The target was a hemerythrin domain-containing protein from Actinomycetota. The site was largely helical, mixing hydrophobic and charged side chains, with loops contributing at its edges.

Target sequence: MSARLDVVDLIMQDHREVERLFEQMQADPDKRPLFLPVVTALLIAHSRAEELHVYPAARDEADEHDEVAHSQEEHQEAEQVLTQLQELETDSSKFEQLFNQLVEDVNHHVEEEEQTVLPGMRERLSDQRRHELGKAFLQERSKHLGGQPGQATREELAQQAQNVGVTGTSSMTKDEIAAKLDNQ

The starting design was a 63-residue minibinder: MFKLYEVFIGKNGKLFALTADEEKAKKYEEKGYVVIEYELPEMDEEDYKSLKKIVGKYLPKYR

This is the structural model for those sequences.
Amino acid sequence: MSARLDVVDLIMQDHREVERLFEQMQADPDKRPLFLPVVTALLIAHSRAEELHVYPAARDEADEHDEVAHSQEEHQEAEQVLTQLQELETDSSKFEQLFNQLVEDVNHHVEEEEQTVLPGMRERLSDQRRHELGKAFLQERSKHLGGQPGQATREELAQQAQNVGVTGTSSMTKDEIAAKLDNQ
Amino acid sequence: MFKLYEVFIGKNGKLFALTADEEKAKKYEEKGYVVIEYELPEMDEEDYKSLKKIVGKYLPKYR
């Protein structure tokens, strides 16, 4: 074993765990009240860690500007669905509709990321750089375990905006940044 | 290969414990926590010690 906390491998590990949780919730709806808060926490922590450390590196160092912008937009879409799910009874027909949408959106995002962003990082970032990103990813992820959707700080929103190509965020308020993200 | 167990309070999704000890993880699961296995085939012991130093602040005290 010679791999050393490669961020690509760590990201894919989270993807497999989210997929496993979704499969269990689909197979047994009675598990949804127990598992939804956990998969939400994993998705939020995973997303923040990617947005703050991984996407900037992929965009700037692996020349993946369009790929990162698309992945960032998919994070925002999934987070909006998670926010809506928080308000619904897990046995309602509306919950079922939005849960199925979440599963489809996240699986699509995972497939695209594993076909574009992650291979590009393996190709264009050194082993040592991916190792450094792996440590940063795990550290940041750990800060957000138990997080809730819709609770990004100003600095976190600024990075999301930068990931989709918005410039000049250092002079913007949190509300101005949020407005820019909504107009993307 | 290295396994990490993330132990969540299922009703609110908050992290309760982080452990590499499979027997502790099993005991948490028996008590009703949701236990997620996070397999890290590329982390050596030195990297684990570094990360546990950083994330260990989120481990609650055991009673």
């Amino acid at each position: 074993m010679s791999a050393r906390l490669d961020v690509v491998d760590l990201i894919m590990q989270d993807h497999r765990e989210v997929e496993r949780l979704f499969e269990q919730m689909q197979a047994d709806p009675d598990k949804r009240p127990l598992f939804l808060p956990v998969v939400t926490a994993l998705l939020i922590a995973h997303s923040r860690a990617e947005e703050l450390h991984v996407y900037p590196a992929a965009r700037d160092e692996a020349d993946e500007h369009d790929e990162v912008a698309h992945s960032q937009e998919e994070h925002q879409e999934a987070e909006q669905v998670l926010t809506q799910l928080q308000e619904l009874e897990t046995d309602s027909s509306k919950f079922e509709q939005l849960f199925n949408q979440l599963v489809e959106d996240v699986n699509h995002h995972v497939e695209e990321e594993e076909q574009t962003v992650l291979p590009g990082m393996r190709e264009r970032l050194s082993d040592q750089r991916r190792h450094e990103l792996g440590k940063a990813f795990l550290q940041e992820r750990s800060k957000h375990l138990g997080g809730q959707p819709g609770q990004a700080t100003r600095e976190e929103l600024a990075q999301q905006a930068q990931n989709v190509g918005v410039t000049g965020t250092s002079s913007m308020t949190k509300d101005e940044i949020a407005a820019k993200l909504d107009n993307q | 290969m290295f396994k990490l167990y993330e132990v969540f309070i299922g009703k609110n999704g908050k992290l309760f414990a982080l452990t590499a000890d499979e027997e502790k993880a099993k005991k948490y699961e028996e008590k009703g926590y949701v236990v997620i296995e996070y397999e890290l085939p590329e982390m050596d012991e030195e990297d684990y010690k570094s990360l546990k130093k950083i994330v260990g602040k989120y481990l609650p005290k055991y009673r």

Each round added mutations to the working design, the best variant up to that point. All structures and binding changes described here were predicted by computation, not observed in experiments.

## Round 1: Glu6 and Asn12

With Glu6→Val and Asn12→Lys, predicted binding went down. Glu6, on the binder's first strand, had formed a salt bridge with target Arg141, whereas loop residue Asn12 only grazed target Pro37 and Gln148. The variant could not be placed reliably, but valine cannot pair with arginine, which made position 6 the likelier cause. The starting design was retained.

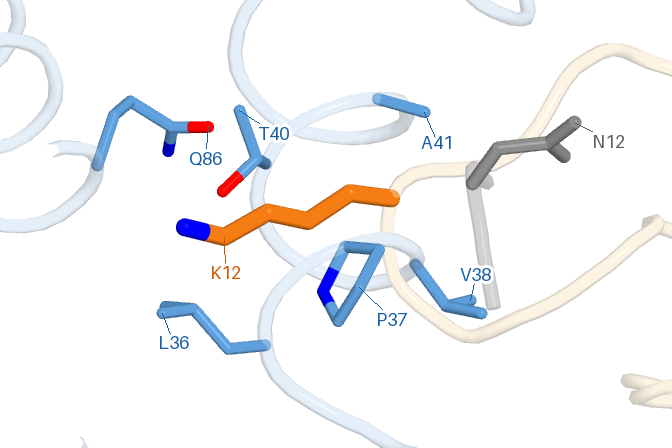
Asn12→Lys overlaid on the earlier pose, with the old side chain gray, the new one orange, and target residues including Pro37 and Ala41 blue. Each close-up shows one of several predicted models, with close polar atoms joined by dashes; some don't hold up in repeat predictions, and the text doesn't count them.

## Round 2: Ile36 and Ser50

The Ile36→Leu, Ser50→Glu variant was set against the working design, and its computed binding was far superior. On the third strand, Leu36 kept isoleucine's contacts with target Glu17, Leu21 and Leu42 but left Val38. On the second helix, Glu50 brushed target Lys135, where serine had lacked a steady partner.

Nearby, the backbone of binder Val35 gained a hydrogen bond to target Arg20, and binder Tyr38 gained hydrogen bonds to target Asp14 and Arg141, although some packing elsewhere was lost. Leucine may have let the strand settle better, but neither mutation was tested alone. Both were carried forward.

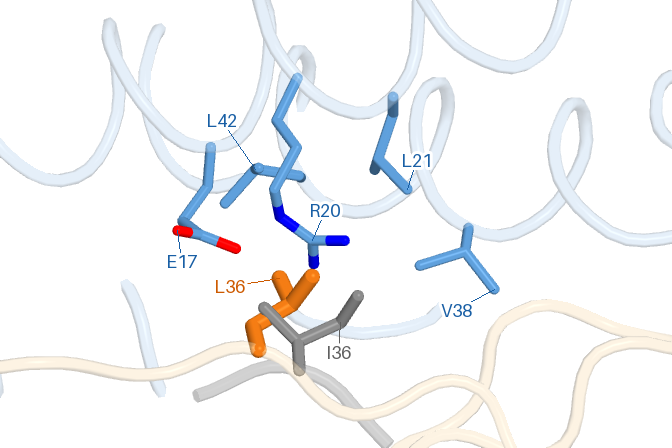
Ile36→Leu among target Glu17, Arg20, Leu21, Val38 and Leu42.

## Round 3: Leu36, Glu39 and Ile54

The binder was altered by Leu36→Arg, Glu39→Leu and Ile54→Arg, and its predicted grip loosened greatly. Leu36 had occupied a largely hydrophobic patch, the Glu39 backbone had bonded to target Gln13, and Ile54 had rested on target Gln139. No dependable arrangement emerged. Placing a charge beside target Leu21 and Leu42 was one plausible cost, and the mutations were dropped.

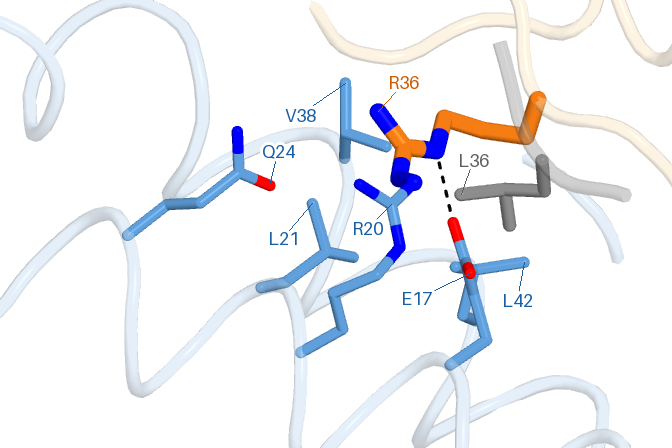
Leu36→Arg with target Glu17, Arg20, Leu21 and Leu42.

## Round 4: Phe8 and Tyr38

With Phe8→Val and Tyr38→Gln, the modelled complex seemed more loosely bound. On the first strand, Val8 still met target Val38 but no longer reached Leu145. Gln38 preserved the hydrogen bond to target Asp14, yet lost tyrosine's bond to Arg141 and its packing against Gln13 and Asp14. The smaller side chains probably filled the interface less well, and neither was kept.

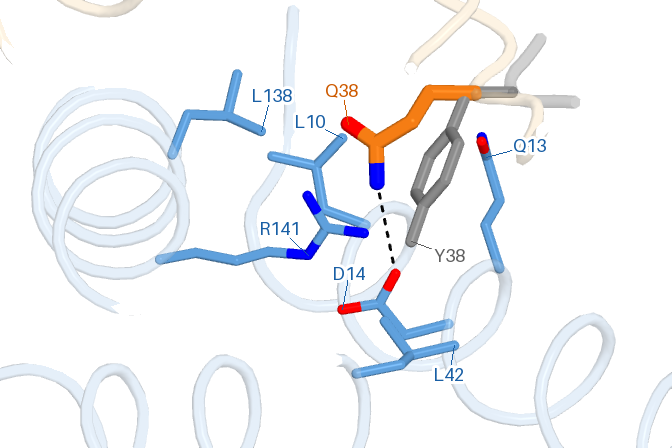
Tyr38→Gln with target Gln13, Asp14 and Arg141.

## Round 5: Lys11, Tyr38 and Glu39

After Lys11→Met, Tyr38→Phe and Glu39→Asn, predicted binding fell. Loop position 11 remained marginal, and Asn39 kept the backbone bond to target Gln13. Phe38 lay against target Leu10 and Leu138 but, having no hydroxyl, gave up the hydrogen bonds to Asp14 and Arg141. This suggested that a ring alone was insufficient between those charged groups. The working design stood.

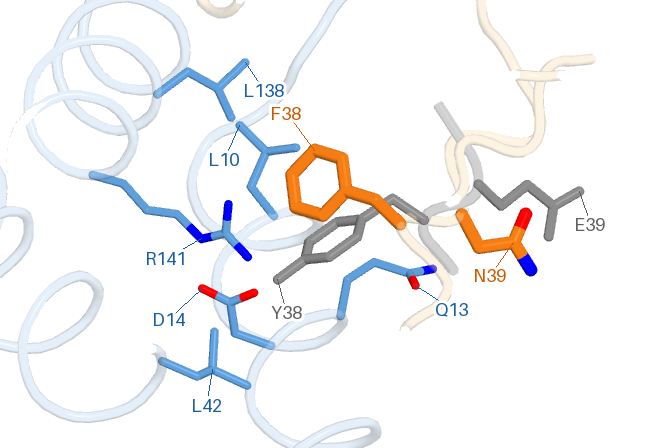
Tyr38→Phe and Glu39→Asn with target Leu10, Gln13, Asp14, Leu138 and Arg141.

## Round 6: Glu6 and Phe8

Compared with the working design, the Glu6→Gln, Phe8→Tyr variant was far inferior in computed binding. Glutamine removed the charge that had paired with target Arg141, while tyrosine added a hydroxyl to a ring that had lain against hydrophobic target Val38 and Leu145. Either could have been costly, but the complex was too uncertain to tell. Both were discarded.

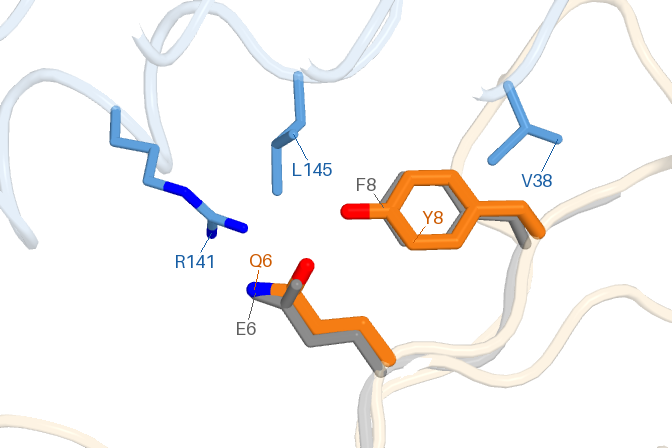
Phe8→Tyr and Glu6→Gln overlaid on the earlier pose, with target Val38, Arg141 and Leu145.

## Round 7: Leu36, Leu51 and Ile54

Introducing Leu36→Pro, Leu51→Phe and Ile54→Val sharply loosened the predicted grip. Helix residues Leu51 and Ile54 had faced target Leu138 and Gln139, respectively, and the new contacts could not be established. Proline lacks an amide hydrogen and restricts the backbone, so it may have distorted the third strand. None of these mutations was retained.

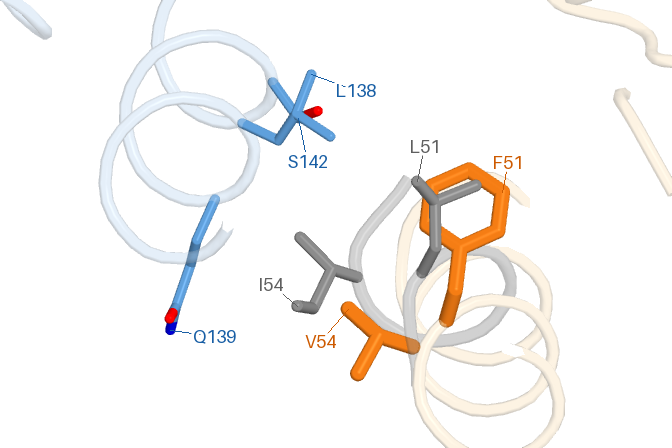
Ile54→Val and Leu51→Phe overlaid on the earlier pose, with target Leu138, Gln139 and Ser142.

## Round 8: Gly13, Leu15 and Val35

With Gly13→Tyr, Leu15→Val and Val35→Gln, the modelled complex seemed much more loosely bound. Loop residue Gly13 had skimmed target Pro37, Val38, Ala41 and Gly146, Leu15 had leaned on target Leu145, and the Val35 backbone had bonded to target Arg20. Crowding by tyrosine was a reasonable suspicion, though no trustworthy structure supported it. The variant was set aside.

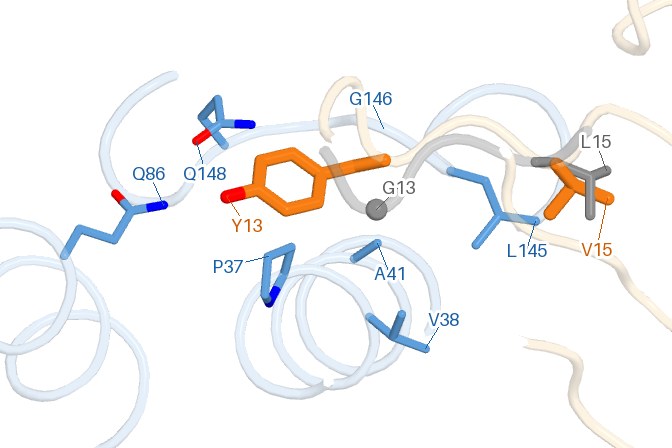
Gly13→Tyr and Leu15→Val with target Pro37, Ala41, Leu145 and Gly146.

## Round 9: Asn12 and Leu36

Asn12→Met and Leu36→Arg sent predicted binding steeply down. Asn12 had been peripheral, whereas Leu36 had nestled against target Glu17, Leu21 and Leu42. The variant found no convincing position and was rejected. As in round 3, arginine appeared ill suited to this hydrophobic patch.

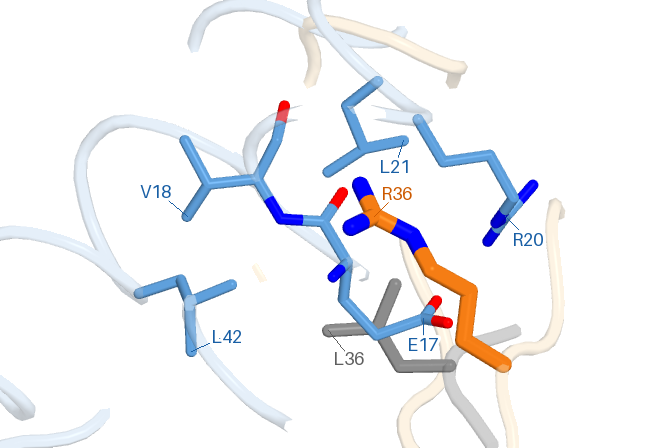
Leu36→Arg overlaid on the earlier pose, with target Glu17, Leu21 and Leu42.

## Round 10: Glu6, Lys14 and Tyr58

The Glu6→Ser, Lys14→Glu, Tyr58→Leu variant had far poorer computed binding than the working design. Serine could not supply the salt bridge to target Arg141, and leucine replaced a helix-borne ring that had covered target Ser142 and Lys143. Lys14 had scarcely met target Gly146. With the new geometry unresolved, the effects could not be separated, and nothing was carried forward.

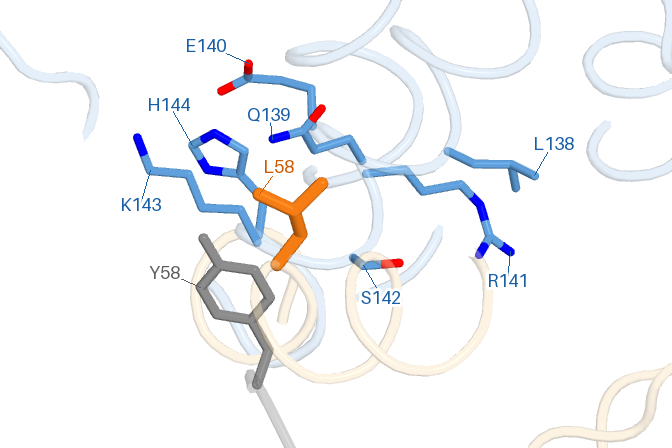
Tyr58→Leu overlaid on the earlier pose, with target Gln139, Ser142 and Lys143.

## Round 11: Val34, Pro41 and Asp47

The binder received Val34→His, Pro41→Tyr and Asp47→Tyr, and its expected grip weakened greatly. Val34 had sat against target Leu34, Phe35 and Val38, and loop residue Pro41 against target Ala3, Arg4 and Leu5. Asp47 had no consistent partner. Histidine's polarity or the loss of proline's rigidity might have been responsible, but the variant could not be positioned with confidence. It was dropped.

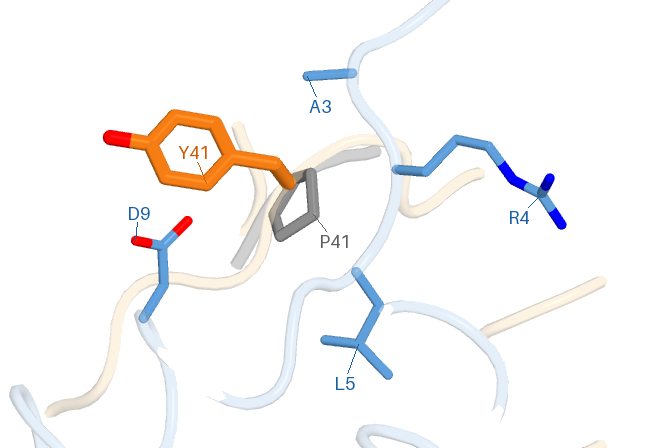
Pro41→Tyr overlaid on the earlier pose, with target Ala3, Arg4, Leu5 and Asp9.

## Round 12: Ile9 and Gly10

With Ile9→Met and Gly10→Tyr, the modelled complex seemed less tightly bound. Met9, like isoleucine, only grazed target Val38. Tyr10 packed against target Leu34, which glycine had merely brushed, but binder Leu36 lost contact with target Leu42. Extra bulk in this loop may have shifted the binder, and the working design was left unchanged.

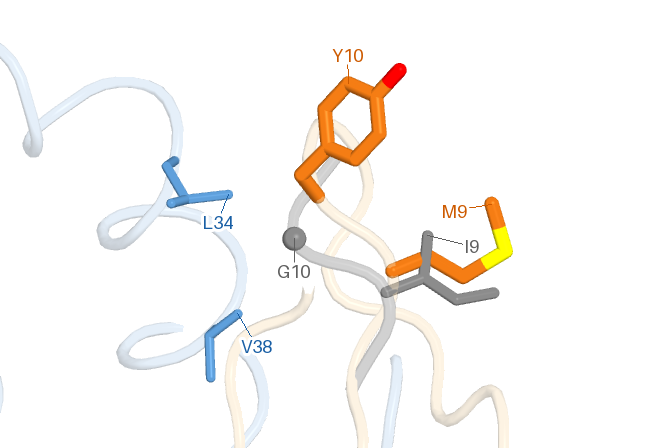
Gly10→Tyr and Ile9→Met with target Leu34 and Val38.

## Round 13: Glu6 and Tyr58

Following Glu6→Asn and Tyr58→Gln, predicted binding dropped sharply. Gln58 kept the packing against target Ser142 and Lys143 and added hydrogen bonds to both, but Asn6 hardly reached target Arg141. Binder Gly13, Lys14 and Leu40 gained contacts, while the third strand lost its backbone bonds to target Arg20 and Gln13 and its packing on Leu42. The gains apparently could not offset losing these and the salt bridge. Neither mutation was kept.

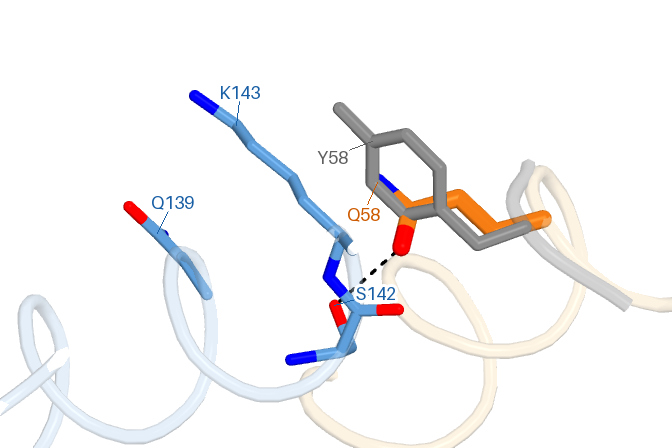
Tyr58→Gln with target Gln139, Ser142 and Lys143.

## Round 14: Glu6, Phe8 and Glu39

Set against the working design, the Glu6→Lys, Phe8→Asn, Glu39→Gln variant showed far inferior computed binding. Lysine put a positive charge where glutamate had faced target Arg141, and polar asparagine replaced the ring beside target Val38 and Leu145. These seemed likelier causes than position 39, which had bonded through its backbone, although no reliable complex was obtained. The variant was discarded.

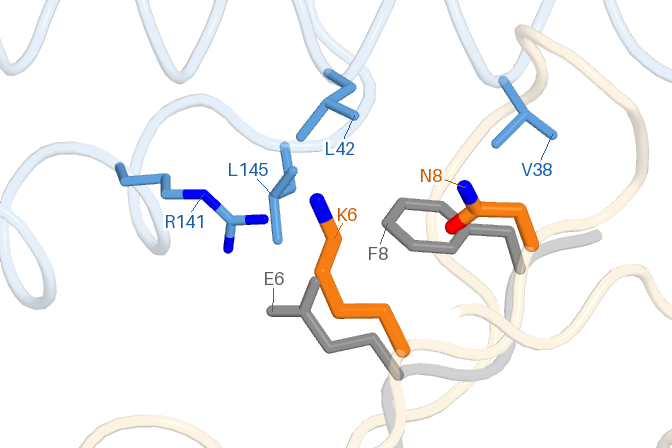
Glu6→Lys and Phe8→Asn overlaid on the earlier pose, with target Val38, Arg141 and Leu145.

## Round 15: Ile9 and Leu51

The binder was altered by Ile9→Asp and Leu51→Ile, and its predicted grip tightened. Position 9 still only skimmed target Val38. Where Leu51 had lightly touched target Leu138, Ile51 packed against both Leu138 and Leu5, and the N-terminal methionines of the two chains also met. Isoleucine's branching may have fitted the hydrophobic surface better, though Asp9 could have contributed. Both mutations entered the working design.

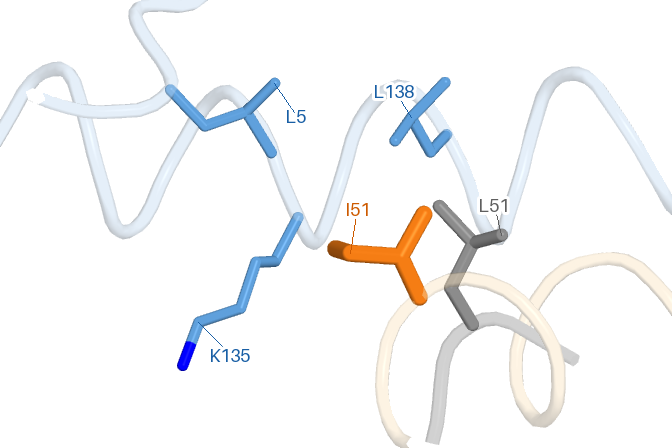
Leu51→Ile with target Leu5, Lys135 and Leu138.

## Round 16: Phe8, Glu37 and Glu50

With Phe8→Met, Glu37→Tyr and Glu50→Arg, the modelled complex seemed more tightly bound. Glu37 had made only slight contact with target Glu17, a like charge. Tyr37 formed a backbone hydrogen bond to that residue and lay against target Arg20. Binder Leu40 and Glu42 also gained packing near the target's N-terminus.

Other changes did not explain the improvement. Met8 retained target Val38 but lost Leu145, and binder Leu36 lost target Leu21. Glu50 had by then formed a salt bridge with target Lys135, and Arg50 kept the packing there while bringing like charges together. Gains along the third strand may have outweighed these losses. All three mutations were carried forward.

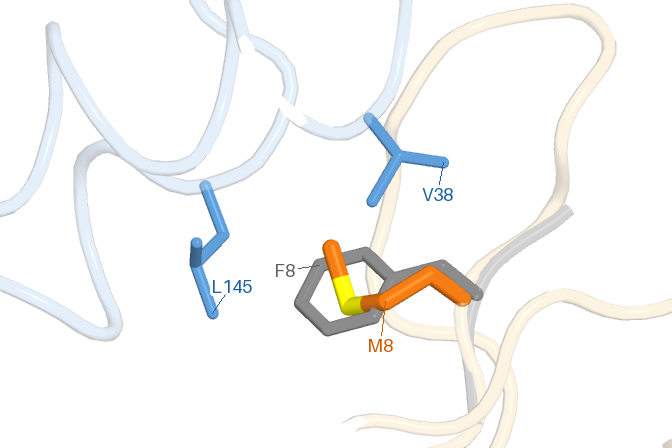
Phe8→Met with target Val38 and Leu145.

## Round 17: Gly13 and Ile51

After Gly13→Asn and Ile51→Tyr, predicted binding went far down. In the working design, Gly13 shared a backbone hydrogen bond with target Gly146, whereas Asn13 rested on target Pro37 instead. Tyr51 kept target Leu138 and bonded to Arg141 but lost Leu5, and binder Arg50 parted from target Lys135. The larger side chains probably disturbed a close fit, and both were rejected.

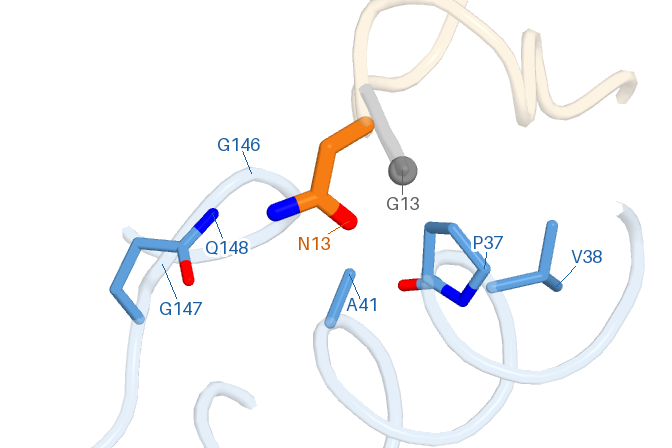
Gly13→Asn with target Pro37, Val38, Ala41 and Gly146.

## The resulting design

The best design came from round 16 and was predicted to bind far better than the start, with a confidently modelled interface. It carried Phe8→Met, Ile9→Asp, Ile36→Leu, Glu37→Tyr, Ser50→Arg and Leu51→Ile.

Final sequence: MFKLYEVMDGKNGKLFALTADEEKAKKYEEKGYVVLYYELPEMDEEDYKRIKKIVGKYLPKYR

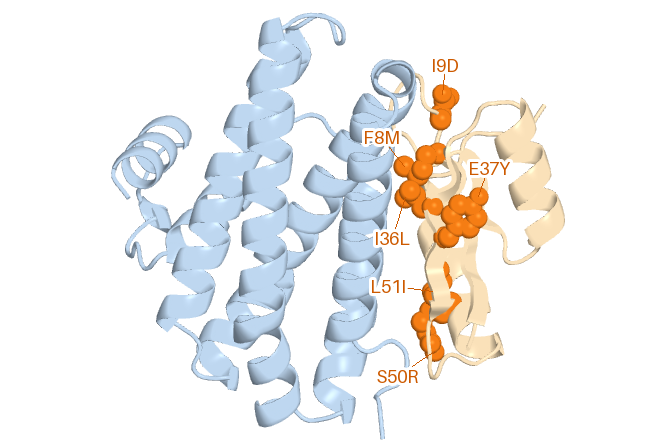
The final complex, with the target pale blue, the binder pale orange, and side chains that differ from the start shown as orange spheres.

Because mutations always came in groups, preferences at single positions remained inferences. The predictions favored a third strand held by backbone hydrogen bonds to target Gln13, Glu17 and Arg20. Along it, they favored hydrophobic Val34 and Leu36, Tyr37 against target Arg20, and Tyr38 with its hydroxyl available to target Asp14 and Arg141. Elsewhere in the binder, they favored glutamate at position 6 opposite target Arg141, a sizeable nonpolar residue at 8, glycine at 10 and 13, and isoleucine at 51 against target Leu5 and Leu138. Binder Leu15, Ile54 and Tyr58 supplied further packing, and Asp44 and Asp47 paired with target Arg4.

The predictions disfavored variants that removed the charge at binder position 6, made position 8 polar, placed arginine or proline at 36, replaced Tyr38, or introduced bulk at the loop glycines or an aromatic ring at 51.